# Recognizing a Mixed Surface on Histidyl-tRNA Synthetase

A surface that mixes hydrocarbon with charge poses a double problem: a binder must cover the nonpolar patches without stranding the charged groups beside them. This site, on histidyl-tRNA synthetase from Bacilli, sets methionine and valine among lysines and carboxylates. The binder is a helical miniprotein of 75 residues. All structures and binding outcomes here are computed, not measured.

Target sequence: MLALEEEGIELDIEENLDLFIVTMGDQADRYAVKLLNHLRHNGIKADKDYLQRKIKGQMKQADRLGAKFTIVIGDQELENNKIDVKNMTTGESETIELDALVEYFKK

Starting binder: SLVMLKILIKAAKKLAKAAKTKSDEEFEREADEIDDEMNRELERQGAKGDKARAQYYFAQIYLYFLMWRRRRRSQ

The two are predicted to dock like this:
Amino acid sequence: MLALEEEGIELDIEENLDLFIVTMGDQADRYAVKLLNHLRHNGIKADKDYLQRKIKGQMKQADRLGAKFTIVIGDQELENNKIDVKNMTTGESETIELDALVEYFKK
Amino acid sequence: SLVMLKILIKAAKKLAKAAKTKSDEEFEREADEIDDEMNRELERQGAKGDKARAQYYFAQIYLYFLMWRRRRRSQ
């Protein structure tokens, strides 16, 4: 059982999630569905929470899924067209425009 | 606000202690309790308008400790 879980994890997770989208509020959650589809059409392995968890719970899920990066989208981020992209390995963040997210991952 | 900052720092200190001393299950339970207590204290101190910002910052601190704990296990 443990060996199978370890092997399964290694085989599946070698292609780790690129981005987990954390949302605050209904408007951001609806927007995130559209963003997720756009990212996936551009080859970016993205996911989001569908259970309306609190922000802390969404961050736990992002970490558990091994996401390389996270963003947090709330009303302010939508209004300002800006987000912080957090590198989950280094802990460093970079502020970019929401519209530049695909380009961020093409580097 | 100064009120929010004091409450957030208290929550962060409790979270840091739990991160260093508790099992994963206990850490998650205590993180939820600390989050709830922070929100109640913000309301009690008349800082209800700061809740969204406080919740955002608390979640970032929580994530920092979650990543720190995973790093320790993998090292």
């Amino acid at each position: 059982m443990l060996a199978l879980e370890e092997e399964g994890i290694e085989l599946d997770i070698e292609e780790n999630l690129d981005l987990f989208i954390v949302t605050m509020g209904d408007q951001a959650d609806r927007y995130a569905v559209k963003l997720l589809n756009h990212l996936r059409h551009n080859g970016i392995k993205a996911d989001k929470d569908y259970l309306q968890r609190k922000i802390k719970g969404q961050m736990k899920q992002a970490d558990r899924l091994g996401a390389k990066f996270t963003i947090v989208i709330g009303d302010q981020e939508l209004e300002n067209n800006k987000i912080d992209v957090k590198n989950m390995t280094t802990g460093e963040s970079e502020t970019i425009e929401l519209d530049a997210l695909v380009e961020y991952f093409k580097k | 606000s100064l009120v929010m900052l004091k409450i957030l720092i208290k929550a962060a200190k409790k979270l840091a202690k739990a991160a260093k001393t508790k099992s994963d299950e206990e850490f998650e339970r205590e993180a939820d309790e600390i989050d709830d207590e922070m929100n109640r204290e913000l309301e009690r101190q008349g800082a209800k308008g700061d809740k969204a910002r406080a919740q955002y910052y608390f979640a970032q601190i929580y994530l920092y400790f979650l990543m720190w704990r995973r790093r320790r296990r993998s090292q």

The binder's third helix lies across the target's helical and strand residues, while its second offers carboxylates to target Lys54 and Lys56. Each variant changes the binder and is compared with the baseline, the best design so far.

## 1. Gln60Glu and Tyr62Arg

Binder Gln60 hydrogen-bonds to target Lys86, and binder Tyr62 rests against target Lys56, Met59 and Lys60. The variant is predicted to bind far worse and is dropped. No reliable pose emerges. Arginine between lysines may be repelled, but the two changes cannot be judged separately.

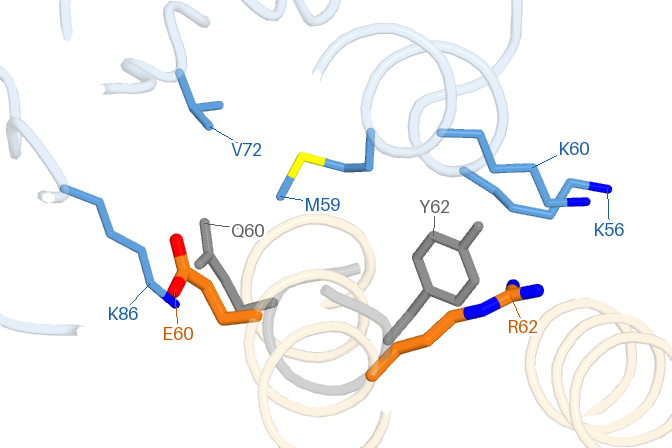
Tyr62Arg and Gln60Glu near target Lys56, Met59, Lys60 and Lys86, with old side chains gray, new ones orange and target residues blue. Throughout, dashed lines are the polar contacts of just the one model drawn; only those that persist from model to model count as bonds in the text.

## 2. Ala52Gln

Binder Ala52 has no steady partner. Glutamine is strongly favored by the calculation and enters the baseline. It lies against target Met24, Gly74 and Asp75, hydrogen-bonding to the backbone of Met24 and Asp75. Binder Arg53 also gains target Gln76 and Glu77, and binder Tyr56 bonds to target Asp84. The longer side chain probably anchors this end of the helix.

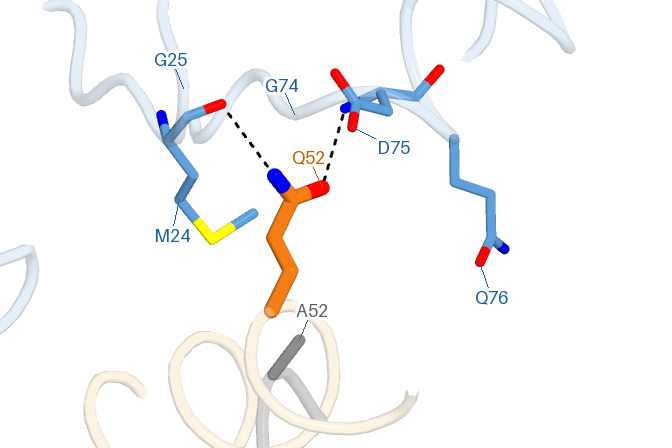
Ala52Gln beside target Met24, Gly74 and Asp75.

## 3. Gln52Ser

Binder Gln52 now bridges the backbone of target Met24 and Asp75. With serine the design is predicted to bind more weakly, so glutamine stays. Serine only grazes Met24 and, although polar, seems too short for the gap.

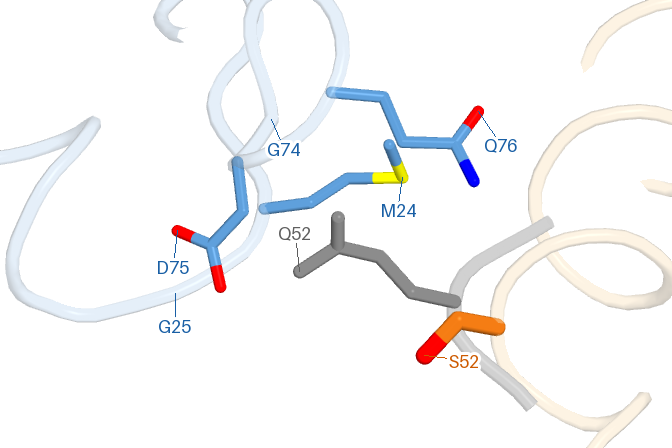
Gln52Ser beside target Met24, Gly74 and Asp75.

## 4. Asp35Tyr and Tyr56Trp

Binder Asp35 brushes target Lys54 and Lys56; binder Tyr56 covers target Met24 and Val72 and bonds to Asp84. The pair is disfavored by the calculation and discarded. The new tyrosine meets target Ile55, while tryptophan keeps the packing but shifts the hydrogen bond to target Glu77. These contacts do not clearly explain the loss.

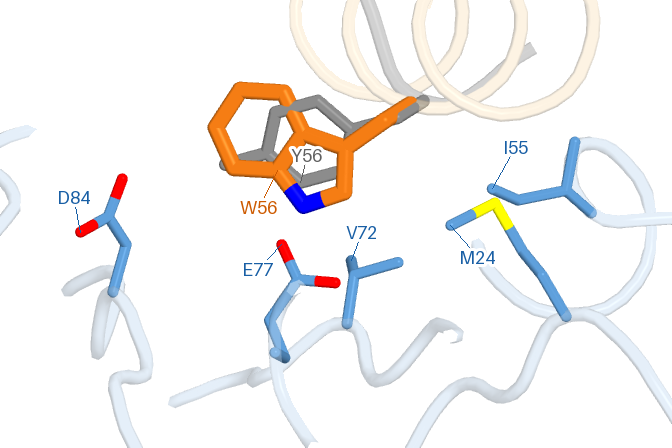
Tyr56Trp among target Met24, Val72, Glu77 and Asp84.

## 5. Arg70Lys

Binder Arg70 forms a salt bridge with target Asp63. Lysine is predicted to be harmless but no improvement, and the baseline stands. The bridge persists, suggesting that either long cation serves.

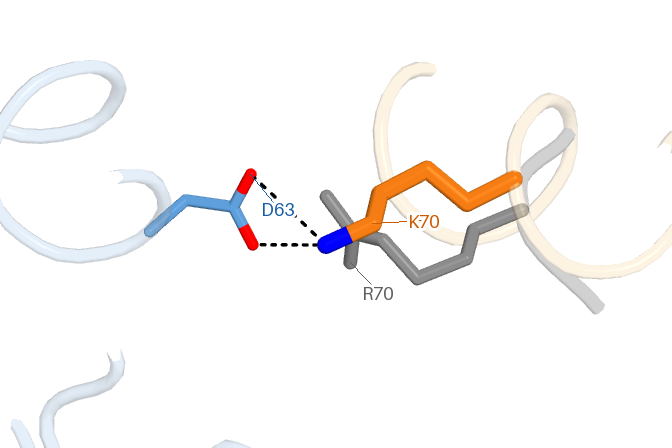
Arg70Lys opposite target Asp63.

## 6. Gln52Tyr and Met67Lys

Binder Gln52 bonds to the backbone of target Met24 and Asp75, and binder Met67 lies on target Met88. The variant is predicted to bind worse and is set aside. Tyrosine touches target Met24 and Gly25 without those bonds, and lysine trades packing for a bond to the Met88 backbone. Either exchange could be responsible.

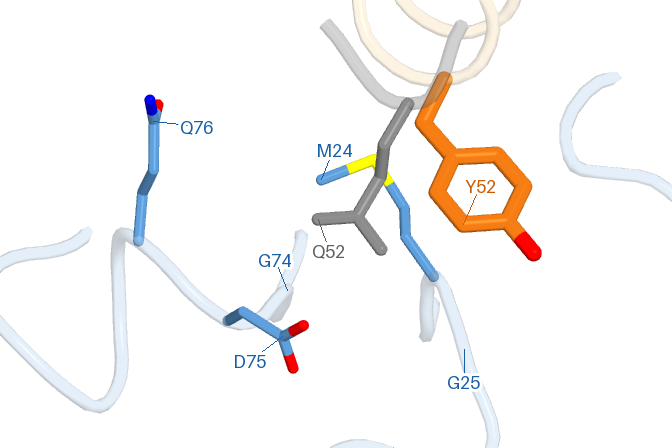
Gln52Tyr near target Met24, Gly25 and Asp75.

## 7. Gln52Trp

Glutamine's packing and backbone bonds at target Met24 and Asp75 are again at stake. Tryptophan is predicted to bind about equally well, and Gln52 is retained. The indole spreads over target Met24, Gly25 and Ile55, so broader packing can apparently offset the lost hydrogen bonds.

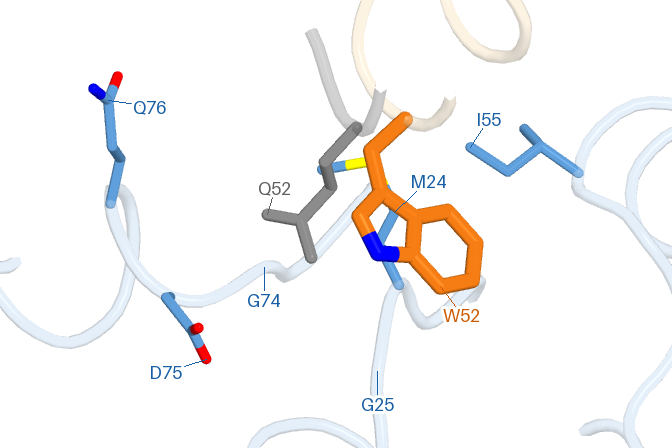
Gln52Trp near target Met24, Gly25 and Ile55.

## 8. Tyr56Arg

Binder Tyr56 covers target Met24 and Val72, with a hydrogen bond to Asp84. Arginine is predicted to be very harmful and is not kept. It retains Met24 but leaves Val72, pairing with target Glu77, while binder Arg53 loses Gln76 and Glu77. The new salt bridge probably just displaces an existing one, at the cost of nonpolar cover.

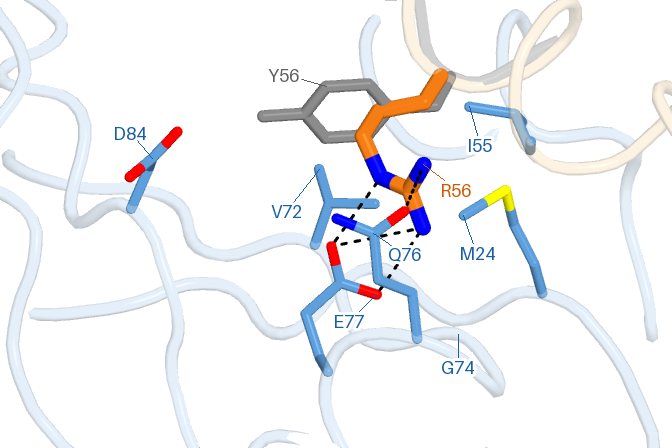
Tyr56Arg among target Met24, Val72, Glu77 and Asp84.

## 9. Glu28Pro and Phe58Leu

Binder Glu28 pairs with target Lys56 and leans on Lys60; binder Phe58 skims that same Lys56. The calculation disfavors the variant, leaving the baseline intact. Proline scarcely reaches Lys60 and leucine finds no steady partner, although binder Asp35 takes up Lys56. Lost contact or proline's disturbance of the helix could contribute.

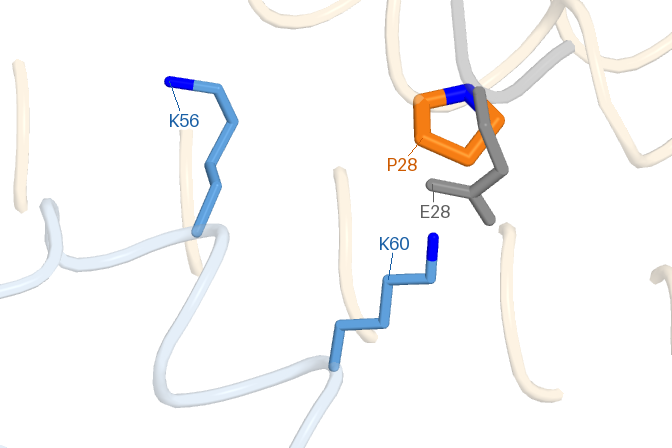
Glu28Pro near target Lys56 and Lys60.

## 10. Gln60Trp

Binder Gln60 hydrogen-bonds to target Lys86. Tryptophan is predicted to bind more tightly and joins the baseline. Its ring contacts target Met59, Thr70, Ile71, Val72 and Lys86, and binder Arg71 reaches the backbone of target Met88. Filling this largely nonpolar patch appears to outweigh lost polar contacts, including the bridge from binder Asp36 to target Lys54.

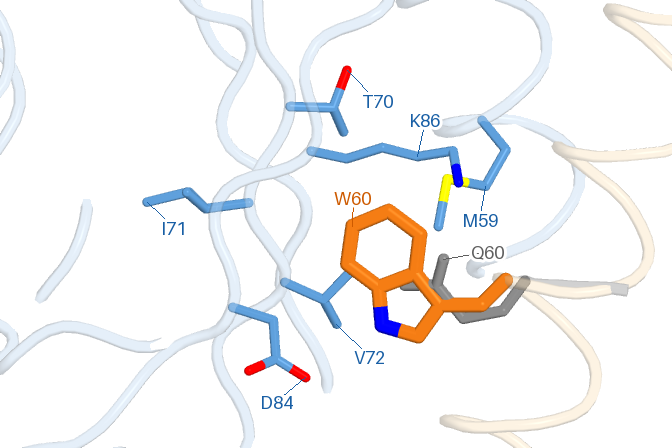
Gln60Trp among target Met59, Thr70, Ile71, Val72 and Lys86.

## 11. Met67Leu

Binder Met67 rests on target Met88. With leucine, predicted binding is far worse, and methionine stays. The pose shifts, leaving leucine without steady contact and parting binder Trp60 from target Thr70. The branched side chain may fit less readily than flexible methionine, though that hardly accounts for so large an effect.

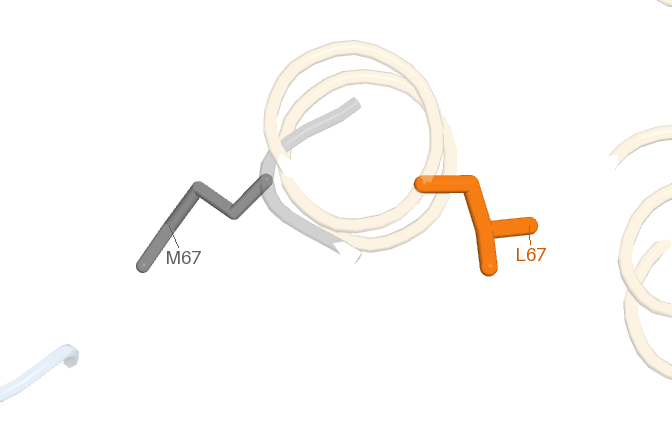
Met67Leu, with the old binder superposed on the new pose.

## 12. Tyr56Ile

Binder Tyr56 now touches target Met24, Val72 and Glu77 and bonds to Asp84. Isoleucine is strongly disfavored by the calculation, so the baseline holds. The binder adopts a different pose, in which Ile56 has no steady partner. Tyrosine's contacts may help fix the orientation in this background.

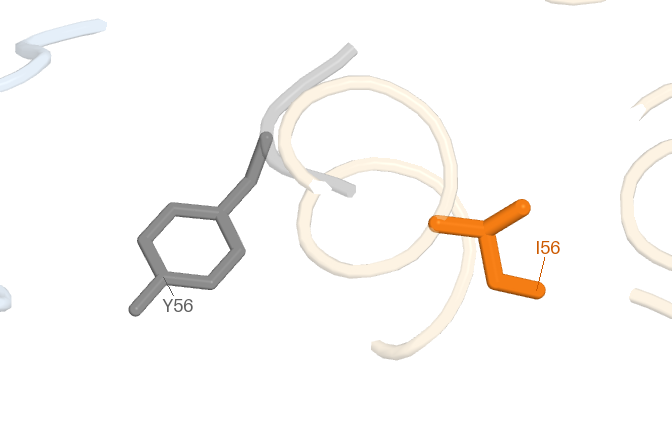
Tyr56Ile, with the old binder superposed on the new pose.

## 13. Tyr56Ile and Tyr64Asp

The same replacement of binder Tyr56, which covers target Met24 and Val72, comes with a change at binder Tyr64, which has no steady contact. This variant is predicted to bind better, and both changes enter the baseline. Asp64 forms a salt bridge with target Lys86, and Ile56 now sits on Met24 and Val72.

Only Tyr64Asp separates this variant from the previous one, so it accounts for the recovery, plausibly by holding the helix in register. Whether isoleucine itself helps is unknown, because Asp64 is not tested with Tyr56.

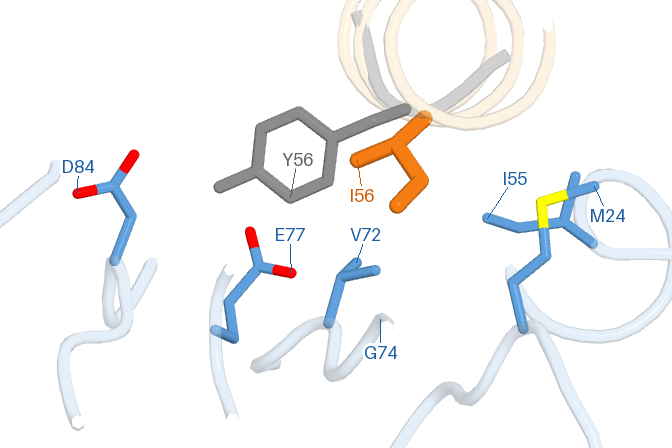
Tyr56Ile near target Met24, Val72 and Asp84.

## 14. Asp35Trp and Met67Ser

Binder Asp35 now pairs with target Lys56, and binder Met67 covers target Met88. Together the changes are predicted to be harmful, and neither is adopted. Tryptophan meets target Ile55 instead, while serine only grazes target Asp63 and Met88. The lost bridge and the lost packing are both plausible causes.

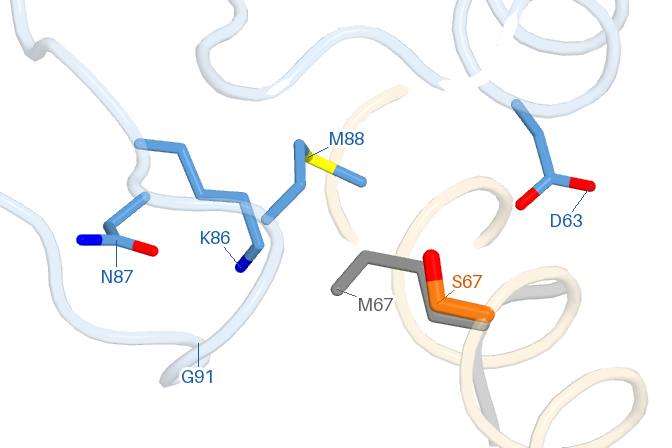
Met67Ser near target Asp63 and Met88.

## 15. Leu63Ile

Binder Leu63 nestles among target Met59, Thr70, Lys86 and Met88. Its isomer is predicted to bind more weakly, so leucine remains. Isoleucine keeps the other partners but misses Thr70, and binder Asp35 and Phe58 release target Lys56. Branching nearer the backbone probably suits this space less well.

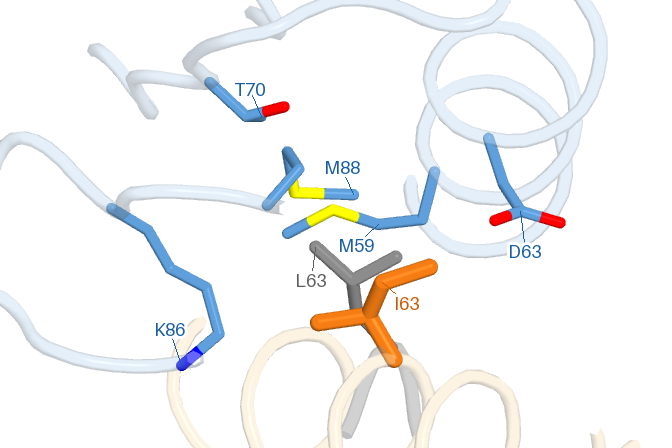
Leu63Ile among target Met59, Thr70, Lys86 and Met88.

## 16. Ala59Gly

Binder Ala59 sits against target Ile55 and Met59. Glycine is predicted to be about neutral and is not carried forward. It makes only faint contact with them, while target Lys56 trades binder Asp35 for Glu28. The methyl group seems to contribute little.

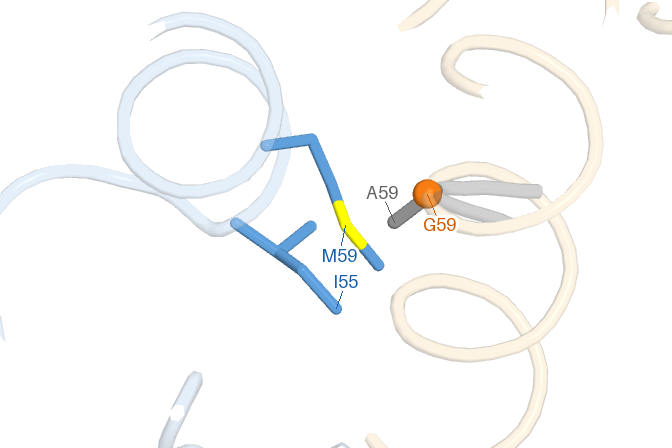
Ala59Gly beside target Ile55 and Met59.

## 17. Arg53Lys and Met67Leu

Binder Arg53 lies along target Gln76 and hydrogen-bonds to it; binder Met67 contacts target Met88. The variant is predicted to bind worse, and the baseline is unchanged. Lysine hardly reaches Gln76, whereas leucine this time does touch Met88. The lost hydrogen bond may matter, but leucine's earlier result leaves both changes suspect.

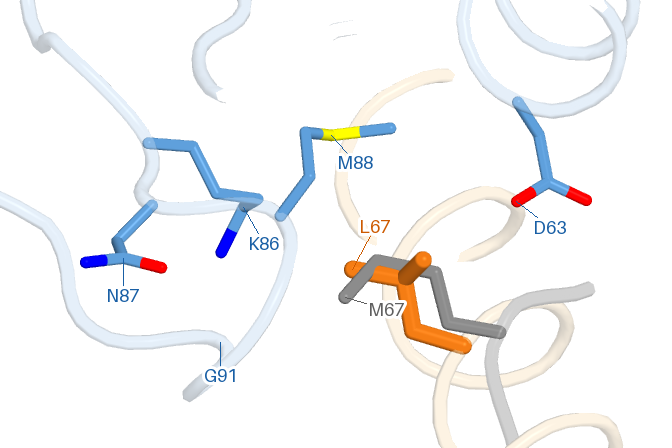
Met67Leu near target Asp63 and Met88.

## The resulting design

The best design is variant 13, carrying Ala52Gln, Tyr56Ile, Gln60Trp and Tyr64Asp. It is predicted to bind far better than the starting binder, with a confidently modelled interface.

Final binder: SLVMLKILIKAAKKLAKAAKTKSDEEFEREADEIDDEMNRELERQGAKGDKQRAQIYFAWIYLDFLMWRRRRRSQ

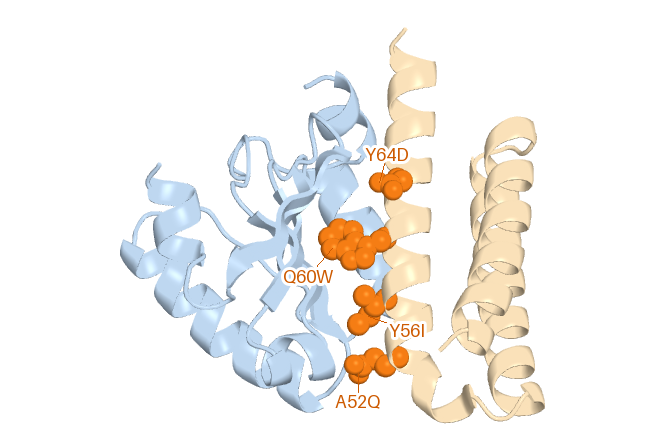
The final complex, with the target pale blue, the binder pale orange and side chains that differ from the start as orange spheres.

## What this target wants

The predictions favor a nonpolar core on the binder's third helix. Trp60 fills the patch around target Met59 and Val72, Leu63 reaches target Thr70, and Met67 covers target Met88. Binder Tyr62 lies against target Lys56, Met59 and Lys60, though it is never varied alone. Binder position 56 covers target Met24 and Val72, with tyrosine or, when Asp64 is present, isoleucine.

Around that core, the calculation favors side chains that reach their partners. Binder position 52 takes glutamine to bond to the target backbone, or tryptophan to pack nearby. Binder Asp64 pairs with target Lys86, and arginine or lysine at binder position 70 pairs with target Asp63. The favored design also keeps Arg53 on target Gln76 and second-helix carboxylates near target Lys56.

The predictions argue against short side chains at binder position 52, arginine at 56, isoleucine at 63 and leucine at 67. At this site, even an exchange between similar hydrophobic residues can weaken predicted binding, so shape and neighboring contacts need as much attention as chemical class.